An antibody Fv against an HPr domain-containing protein

The starting design is an antibody Fv whose binding loops sit across a patch of helices and adjoining loops on an HPr domain-containing protein from Eubacteriales. The structures, and every verdict on whether a replacement strengthens, weakens or preserves binding, come from computation rather than measurement.

Target: MITKKMFSTINEIQQIQRLASVCPEPVGIHSEDGSIIIDAKSYIGMYAIDFRRPVCIVTESKEFHEAIRDIGKTITD

Starting Fv: VH: EVQLVQSGAEVKKPGESLKISCKGSGYTFTDYVIGWVRQMPGKGLEWMGIIEISNSDTRYSPSFQGQVTISADKSITTAYLQWSSLKASDTAMYYCARSITGGPPIIFALWGQGTLVTVSS VL: DIVMTQTPLSSPVTLGQPASISCRSSQSDENNIYDNVVSWLQQRPGQPPRLLIYEASNRFSGVPDRFSGSGAGTDFTLKISRVEAEDVGVYYCMQTGEFPFTFGGGTKVEIK

Backbone model:
Amino acid sequence: MITKKMFSTINEIQQIQRLASVCPEPVGIHSEDGSIIIDAKSYIGMYAIDFRRPVCIVTESKEFHEAIRDIGKTITD
Amino acid sequence: EVQLVQSGAEVKKPGESLKISCKGSGYTFTDYVIGWVRQMPGKGLEWMGIIEISNSDTRYSPSFQGQVTISADKSITTAYLQWSSLKASDTAMYYCARSITGGPPIIFALWGQGTLVTVSS
Amino acid sequence: DIVMTQTPLSSPVTLGQPASISCRSSQSDENNIYDNVVSWLQQRPGQPPRLLIYEASNRFSGVPDRFSGSGAGTDFTLKISRVEAEDVGVYYCMQTGEFPFTFGGGTKVEIK
């Protein structure tokens, strides 16, 4: 299950990571072109992603996708 | 009380091994990053590396990669800095520091008292 | 690696007068939206470092309001509006916007 997001502030990124840290299921963040894949729970991994571009949130957790609905801008298409 | 308490001063000879410790208390240890910083006598601060406690991931400064090992034991809320073979040039004060919280950016707010390591023949 | 250059190396200041410390990065933190991730640390004689300012301009809890930070891009400044005897020590800037994390060389503040 995939949600594409555009984040504009550090606070939005921090909210994602806080939610990921308490999510029992794996939460991945993929770069827009898919070349970089990291664990959203990883502080070190988050340094590898260019958040000035859209990213894909990849998890089987429906609850996680619902919790992030209003964080950042959801990209359709 | 939230604090980092480091192990005591060490006097060693070149070629000996050493493992110094940084014990965190008063907070959830696994929520944070612990970094290590060297200060050689009369010199400035140098970032050595970090460990992300929850997953044991490490990142080293290029200057220290292969020279030290950073590790942690979650069961006793303790991070470690370790040398397999000390050199006289390892004589320095060593600080551990904890991140604030949340994800990036990593910002070091809480500092240990330091561990003086003296390596001399 | 981002090199952080501090000036001056030494800042002798008359008690009660202002001090200003500059830190210049060799390049902007280009790591997405982690711009301006520069901290200022104080190290009093014989003590561990203490966080004063984070993210260029945010004063950390318990830090007196005579300390202020400013700057963006490559140029950052720590100001002490009125130096007190307890402010003697070495001040460091540190960037944590991208690996490897790097410190400036330090600025010694002393009372003349």
């Amino acid at each position: 299950m995939i949600t594409k997001k555009m984040f504009s502030t550090i606070n939005e990124i921090q909210q994602i990571q806080r939610l990921a840290s308490v999510c029992p299921e794996p939460v991945g963040i993929h770069s827009e072109d898919g070349s970089i894949i990291i664990d959203a729970k990883s502080y070190i991994g988050m340094y590898a992603i260019d958040f000035r571009r859209p990213v894909c949130i990849v998890t089987e957790s429906k609850e996680f996708h619902e919790a992030i609905r209003d964080i950042g801008k959801t990209i359709t298409d | 009380e939230v604090q980092l308490v480091q192990s005591g001063a060490e006097v060693k000879k070149p070629g000996e091994s050493l493992k110094i410790s940084c014990k965190g208390s008063g907070y959830t240890f696994t929520d944070y990053v612990i970094g290590w910083v060297r200060q050689m006598p009369g010199k400035g601060l140098e970032w050595m590396g970090i460990i992300e406690i929850s997953n044991s991931d490490t990142r080293y400064s290029p200057s220290f990669q292969g020279q030290v090992t950073i590790s942690a034991d979650k069961s006793i809320t303790t991070a470690y800095l370790q040398w397999s073979s000390l050199k006289a040039s390892d004589t320095a004060m060593y600080y551990c520091a904890r991140s604030i919280t949340g994800g990036p950016p990593i910002i070091f707010a809480l500092w240990g008292q330091g561990t003086l390591v003296t390596v001399s023949s | 690696d981002i090199v952080m250059t501090q000036t001056p190396l030494s800042s002798p200041v008359t008690l009660g007068q202002p001090a200003s410390i500059s830190c210049r990065s060799s390049q902007s933190d280009e790591n997405n939206i982690y711009d301006n991730v520069v901290s200022w640390l104080q190290q009093r004689p014989g003590q561990p470092p203490r966080l004063l300012i984070y993210e260029a301009s945010n004063r950390f809890s318990g830090v007196p309001d005579r300390f202020s930070g400013s700057g963006a891009g490559t140029d950052f400044t720590l100001k002490i509006s009125r130096v007190e005897a307890e402010d003697v020590g070495v001040y460091y800037c540190m960037q944590t916007g991208e690996f490897p994390f790097t410190f400036g060389g330090g600025t010694k503040v002393e009372i003349k």

Binder residues are marked HC (heavy chain) or LC (light chain) and numbered sequentially along each chain; unmarked residues belong to the target.

HC Glu52, in CDR-H2, hydrogen-bonds to Ser42 and to the backbone of Tyr43 and Ile44, while HC Ile50, HC Asp57 and HC Arg59 gather around Ile44. CDR-H3 reaches Ile10, Gln17, Tyr43, Met46 and Tyr47 on the helices. CDR-L1 covers a largely apolar surface around Ile10, Ile13 and Phe51, and CDR-L3 meets Ile44 and Tyr47. This design is the first template, and each variant is built on and compared with the template of the moment.

The first variant pairs HC p.Glu52Asn with HC p.Pro105Ser, and predicted binding is greatly reduced. The complex cannot be modelled reliably, so the new contacts are unknown. Either the glutamate's hydrogen bonds or the proline's contact with Ile10 may have suffered.

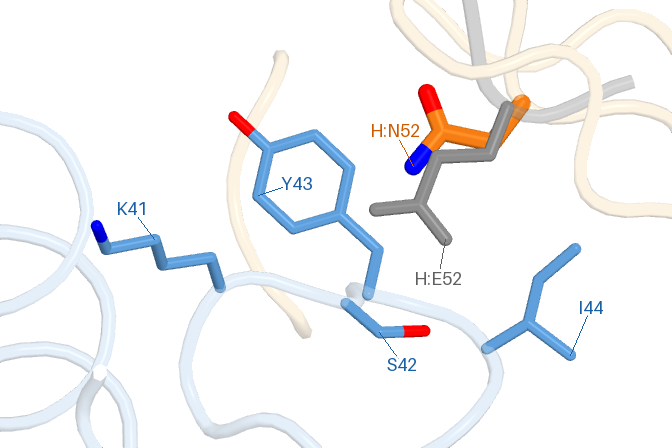
HC p.Glu52Asn is shown beside Ser42, Tyr43 and Ile44, with the old side chain gray, the new one orange and target residues blue. Only one of the repeated predictions is pictured each time, with dashes for its possible hydrogen bonds; the discussion ignores those that don't recur across predictions.

With HC p.Ile106Leu and LC p.Tyr34Val, predicted binding is essentially unchanged. The leucine keeps the main-chain hydrogen bond to Tyr47 and also lies against Tyr43. The valine gives up the tyrosine's contacts with Ile10 and Tyr47, and HC Gly102 loses its bond to Tyr43. Gains and losses may cancel, and the template stays.

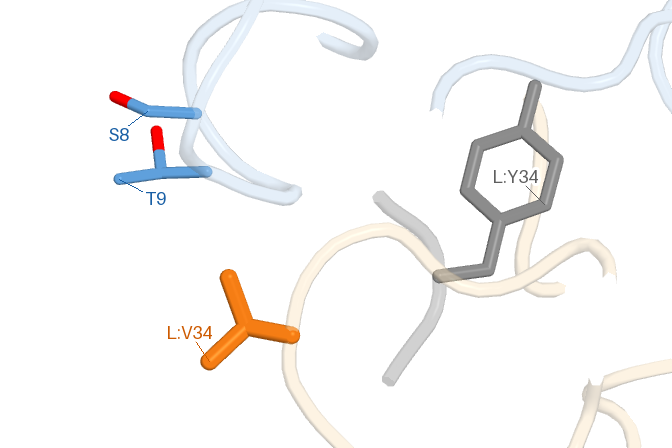
LC p.Tyr34Val appears near Ser8 and Thr9, with the old binder superposed on the new pose.

HC p.Asp31Gly with LC p.Ile33Leu is computed to be about neutral. The aspartate only grazes Tyr43, whereas the glycine bonds to it through its backbone. The leucine trades Ile10 for Ser8 and keeps Thr9, Ile13 and Phe51, a modest shift for a similar side chain. Neither is retained.

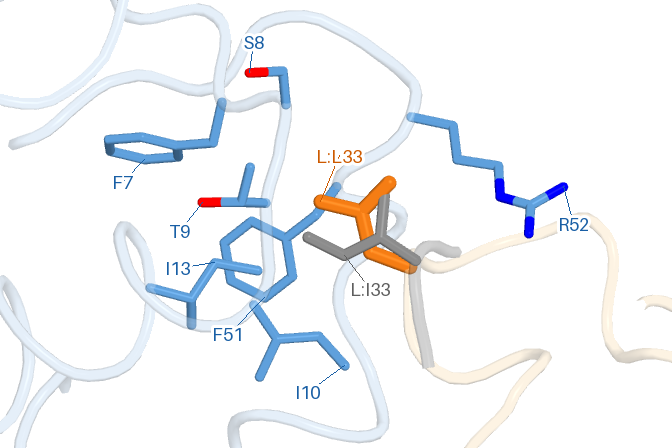
LC p.Ile33Leu is shown among Ser8, Thr9, Ile10, Ile13 and Phe51.

Combining HC p.Gly102Asn and LC p.Asn31Asp leaves predicted binding much as it is. HC residue 102 bonds to Tyr43 through its main chain, which asparagine can do too. LC residue 31 stays at the fringe near Arg52, and HC Arg59 loses its packing with Ile44. The starting design remains the template.

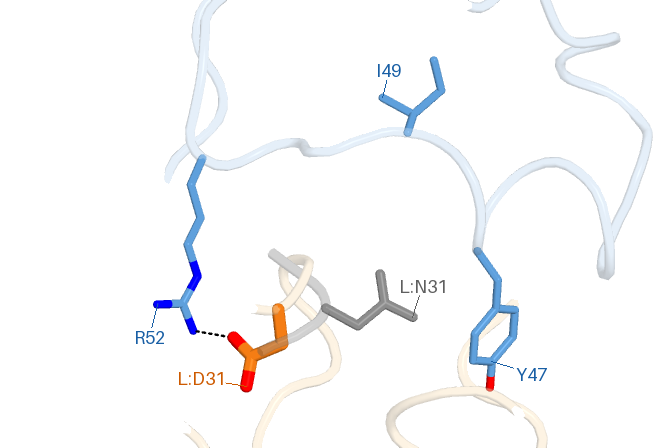
LC p.Asn31Asp is drawn with Tyr47, Ile49 and Arg52.

The pair HC p.Gly103Ile and HC p.Pro104Val is computed to be favorable. The valine keeps the proline's contacts with Gln17 and Met46, adds Tyr43, and forms main-chain hydrogen bonds to Gln14 and Gln17. Removing proline frees a backbone NH and relaxes the loop, which may suit these glutamine amides. The isoleucine only brushes the target but could also shape the loop, so credit cannot be divided. Elsewhere, HC Ile106 gains Tyr43 and LC Tyr34 gains Phe51. This variant becomes the template.

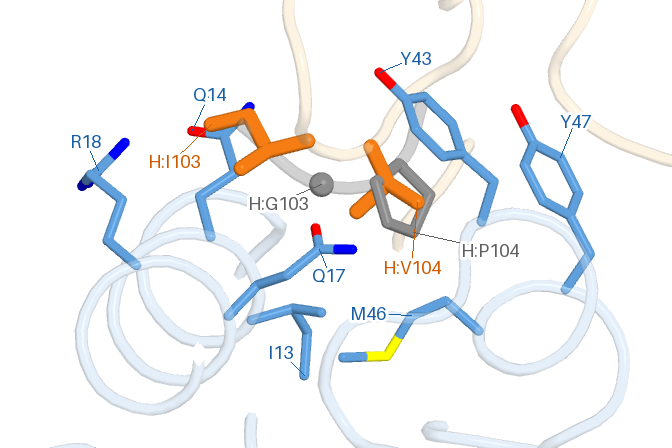
HC p.Gly103Ile and HC p.Pro104Val are shown with Gln14, Gln17, Tyr43 and Met46.

Next, HC p.Glu52His and HC p.Ile103Trp reduce predicted binding. Histidine touches Tyr43 but makes none of the glutamate's hydrogen bonds. Tyr43 and Ile44 appear to begin a helix, where exposed backbone NH groups would welcome a carboxylate. The tryptophan gains contact with Gln17 and Arg18 and a backbone bond to Tyr43, apparently too little to compensate, and both replacements are dropped.

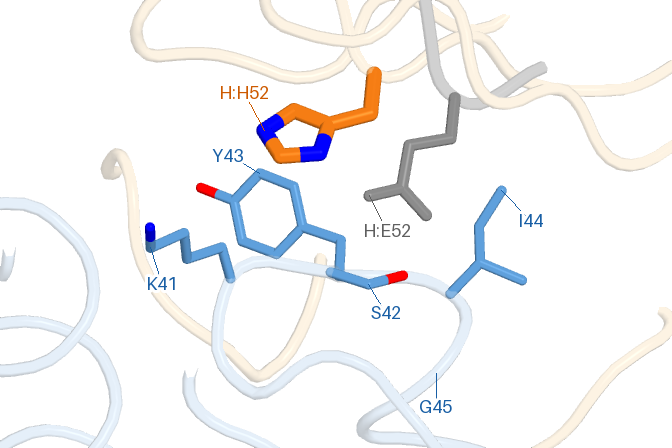
HC p.Glu52His is seen against the stretch from Lys41 to Gly45.

The variant carrying HC p.Glu52Gly and HC p.Val104Leu is computed to be unfavorable. Leucine preserves the backbone bonds to both glutamines and lies against Tyr43, Met46 and Tyr47. Glycine leaves only a faint contact with Ile44, so the missing carboxylate is the likelier cause. The template holds.

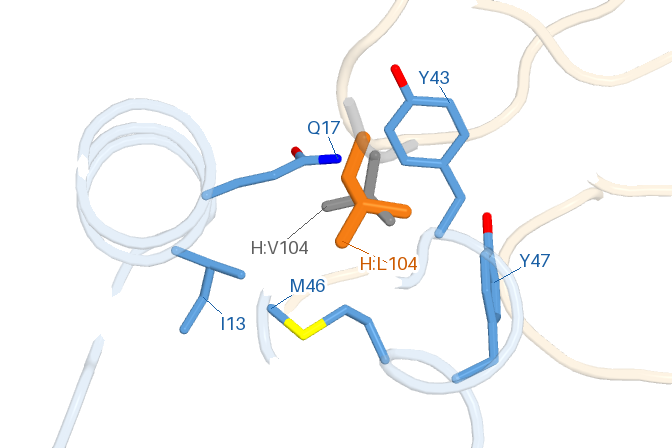
HC p.Val104Leu appears with Gln17, Tyr43, Met46 and Tyr47.

HC p.Arg59Val together with HC p.Val104Ala makes little difference to predicted binding. The new valine settles against Ile44, which the arginine hardly reaches in this template. Alanine packs only against Met46 but retains the bonds to Gln14 and Gln17, suggesting that the backbone matters more here than side-chain bulk. Neither is carried forward.

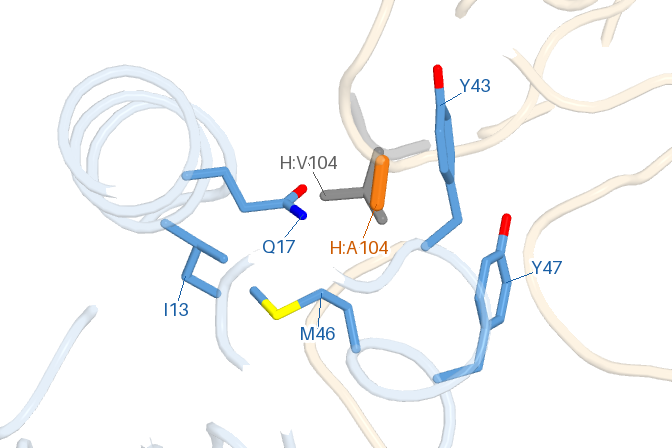
HC p.Val104Ala is drawn beside Gln17, Tyr43 and Met46.

With HC p.Glu52Arg and HC p.Asn55Asp, predicted binding is reduced. Arginine bonds to the Lys41 backbone and touches Tyr43, but as a donor it cannot take over the glutamate's acceptor role. The aspartate loses a marginal contact with Ser42, and CDR-H3 loses backbone bonds to Tyr43 and Gln14. The pair is set aside.

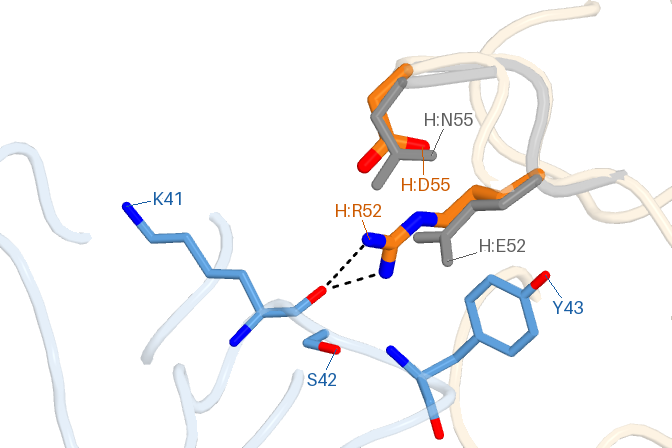
HC p.Glu52Arg and HC p.Asn55Asp are shown near Lys41, Ser42 and Tyr43, with the old binder overlaid on the new pose.

HC p.Glu52Ile plus HC p.Thr101Phe is computed to be strongly unfavorable. Isoleucine lies against Tyr43 and Ile44, but its side chain offers their backbone no polar partner. The phenylalanine finds no lasting contact, where threonine skims Tyr43, and HC Ile50 comes away from Ile44. Both replacements may contribute, and neither is kept.

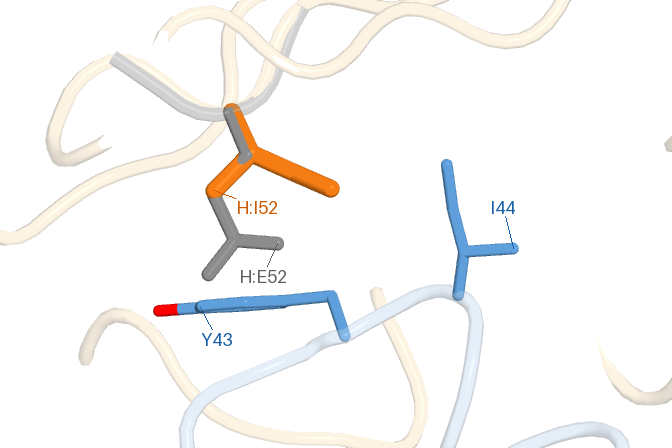
HC p.Glu52Ile is seen with Tyr43 and Ile44, with the old binder superposed on the new pose.

Introducing HC p.Ile106Val and LC p.Phe99Asp lowers predicted binding. Valine reproduces the isoleucine's contacts, whereas aspartate loses the phenylalanine's hold on Ile44 and Tyr47. Exchanging a ring for a charge beside this apolar surface is the more plausible cost. The template is retained.

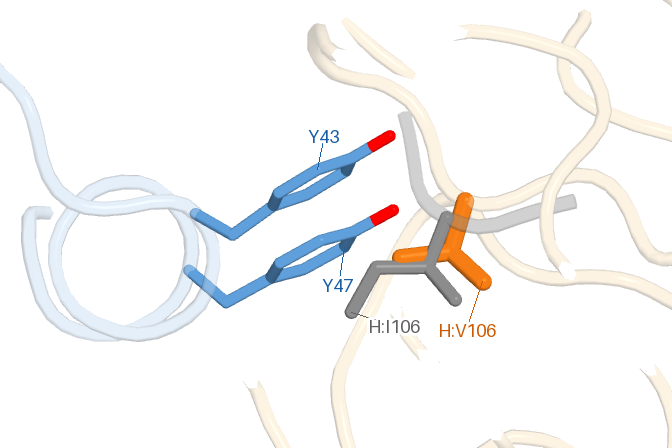
HC p.Ile106Val is shown next to Tyr43 and Tyr47.

For HC p.Val104Pro with LC p.Thr96Ser, the computed effect is unfavorable. Serine keeps the threonine's backbone bond to Tyr47. The restored proline packs much as valine does and still bonds to Gln14, but no longer to Gln17, consistent with a role for the free NH. LC Tyr34 also leaves Phe51, and the variant is discarded.

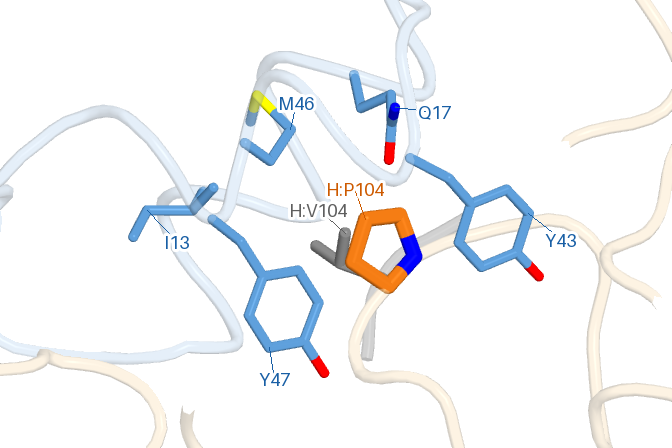
HC p.Val104Pro is drawn among Ile13, Gln17, Tyr43 and Met46.

With LC p.Ile33Pro and LC p.Tyr34Trp, predicted binding is improved. In the template, the tyrosine bonds to the Met46 backbone and touches Phe51. Tryptophan gives up that bond but spreads over Ile10, Ile13, Met46, Tyr47 and Phe51, a hydrophobic surface well suited to an indole. Proline keeps the isoleucine's contacts and may stiffen the loop, while LC Asn32 gains contact with Arg52. Both replacements enter the template, their separate shares unknown.

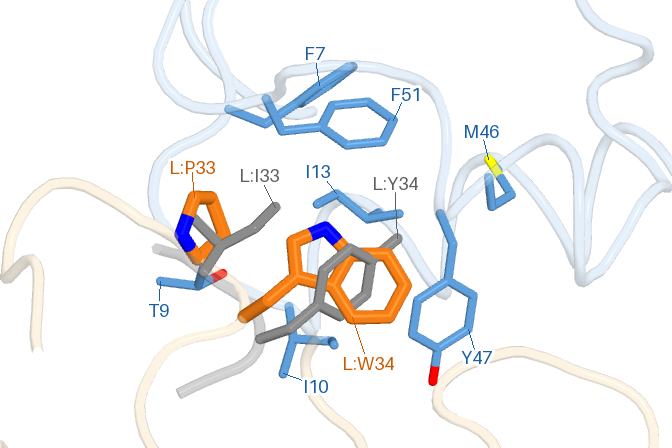
LC p.Ile33Pro and LC p.Tyr34Trp appear with Thr9, Ile10, Ile13, Met46, Tyr47 and Phe51.

HC p.Val33Leu and HC p.Ile106Trp together reduce predicted binding sharply. Tryptophan adds Ile44 to the isoleucine's contacts, but leucine loses the valine's contact with Tyr43. The bonds from HC Asp31 and HC Gly102 to Tyr43 disappear, as does that from HC Glu52 to Ser42. The added bulk may push the surfaces out of register, and the template stands.

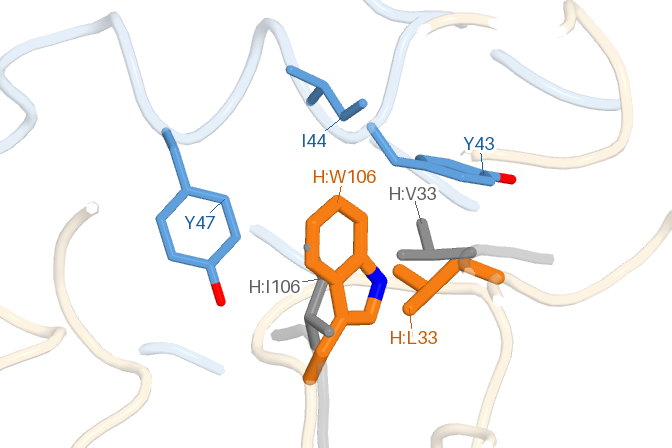
HC p.Val33Leu and HC p.Ile106Trp are shown with Tyr43, Ile44 and Tyr47.

The combination of HC p.Ser99Asn and HC p.Gly102Pro is computed to be favorable. Asparagine, like serine, only grazes Tyr43, proline keeps the glycine's backbone bond to it, and HC Glu52 loses its packing against Ile44. These contacts do not explain the gain, though proline might preorganize CDR-H3. Both replacements are kept.

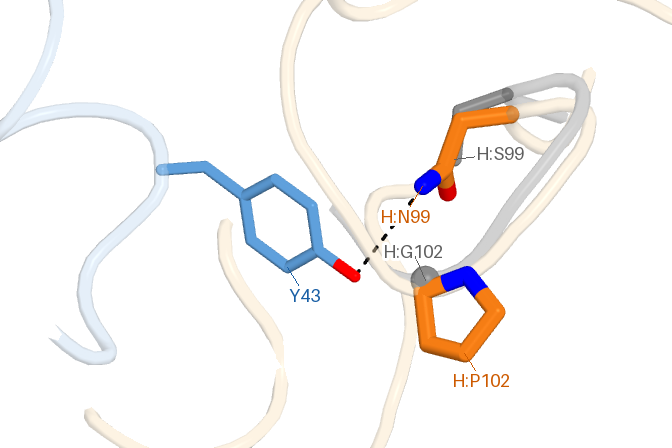
HC p.Ser99Asn and HC p.Gly102Pro are drawn beside Tyr43.

This last variant is the best overall, with a confidently modelled interface and predicted binding far better than at the start. It carries HC p.Ser99Asn, HC p.Gly102Pro, HC p.Gly103Ile, HC p.Pro104Val, LC p.Ile33Pro and LC p.Tyr34Trp. In its model, HC Ile103 now lies against Gln14, Gln17 and Arg18, and LC Asp29 forms a salt bridge with Arg52.

Final Fv: VH: EVQLVQSGAEVKKPGESLKISCKGSGYTFTDYVIGWVRQMPGKGLEWMGIIEISNSDTRYSPSFQGQVTISADKSITTAYLQWSSLKASDTAMYYCARNITPIVPIIFALWGQGTLVTVSS VL: DIVMTQTPLSSPVTLGQPASISCRSSQSDENNPWDNVVSWLQQRPGQPPRLLIYEASNRFSGVPDRFSGSGAGTDFTLKISRVEAEDVGVYYCMQTGEFPFTFGGGTKVEIK

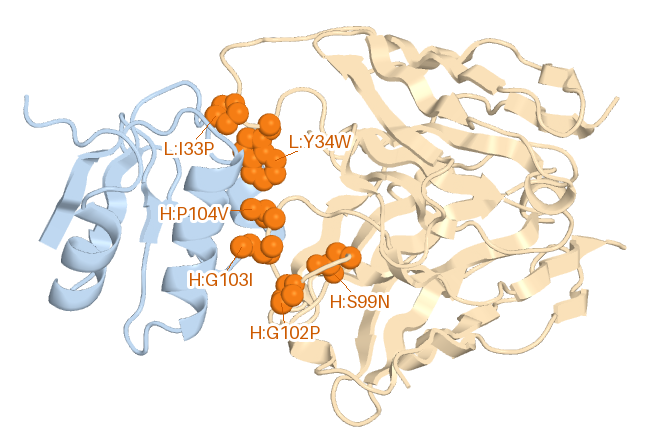
The whole final complex has the target in pale blue, the binder in pale orange and the side chains that differ from the start as orange spheres.

Against this target, the predictions favor glutamate at HC 52, facing Ser42 and the backbone of Tyr43 and Ile44. Every variant replacing it fares worse, although each also carries a second change. They favor a CDR-H3 whose main chain can bond to Gln14, Gln17, Tyr43 and Tyr47, best achieved here with asparagine at HC 99, proline at HC 102, isoleucine at HC 103, a small aliphatic residue at HC 104 and a moderate one at HC 106. On the light chain, they favor tryptophan at LC 34 beside proline at LC 33 over the hydrophobic patch, and phenylalanine at LC 99 against Ile44 and Tyr47. As far as paired replacements can show, the changes to avoid are removing the HC 52 carboxylate, returning proline to HC 104, placing an acid at LC 99, and enlarging HC 33 and HC 106 together around Tyr43.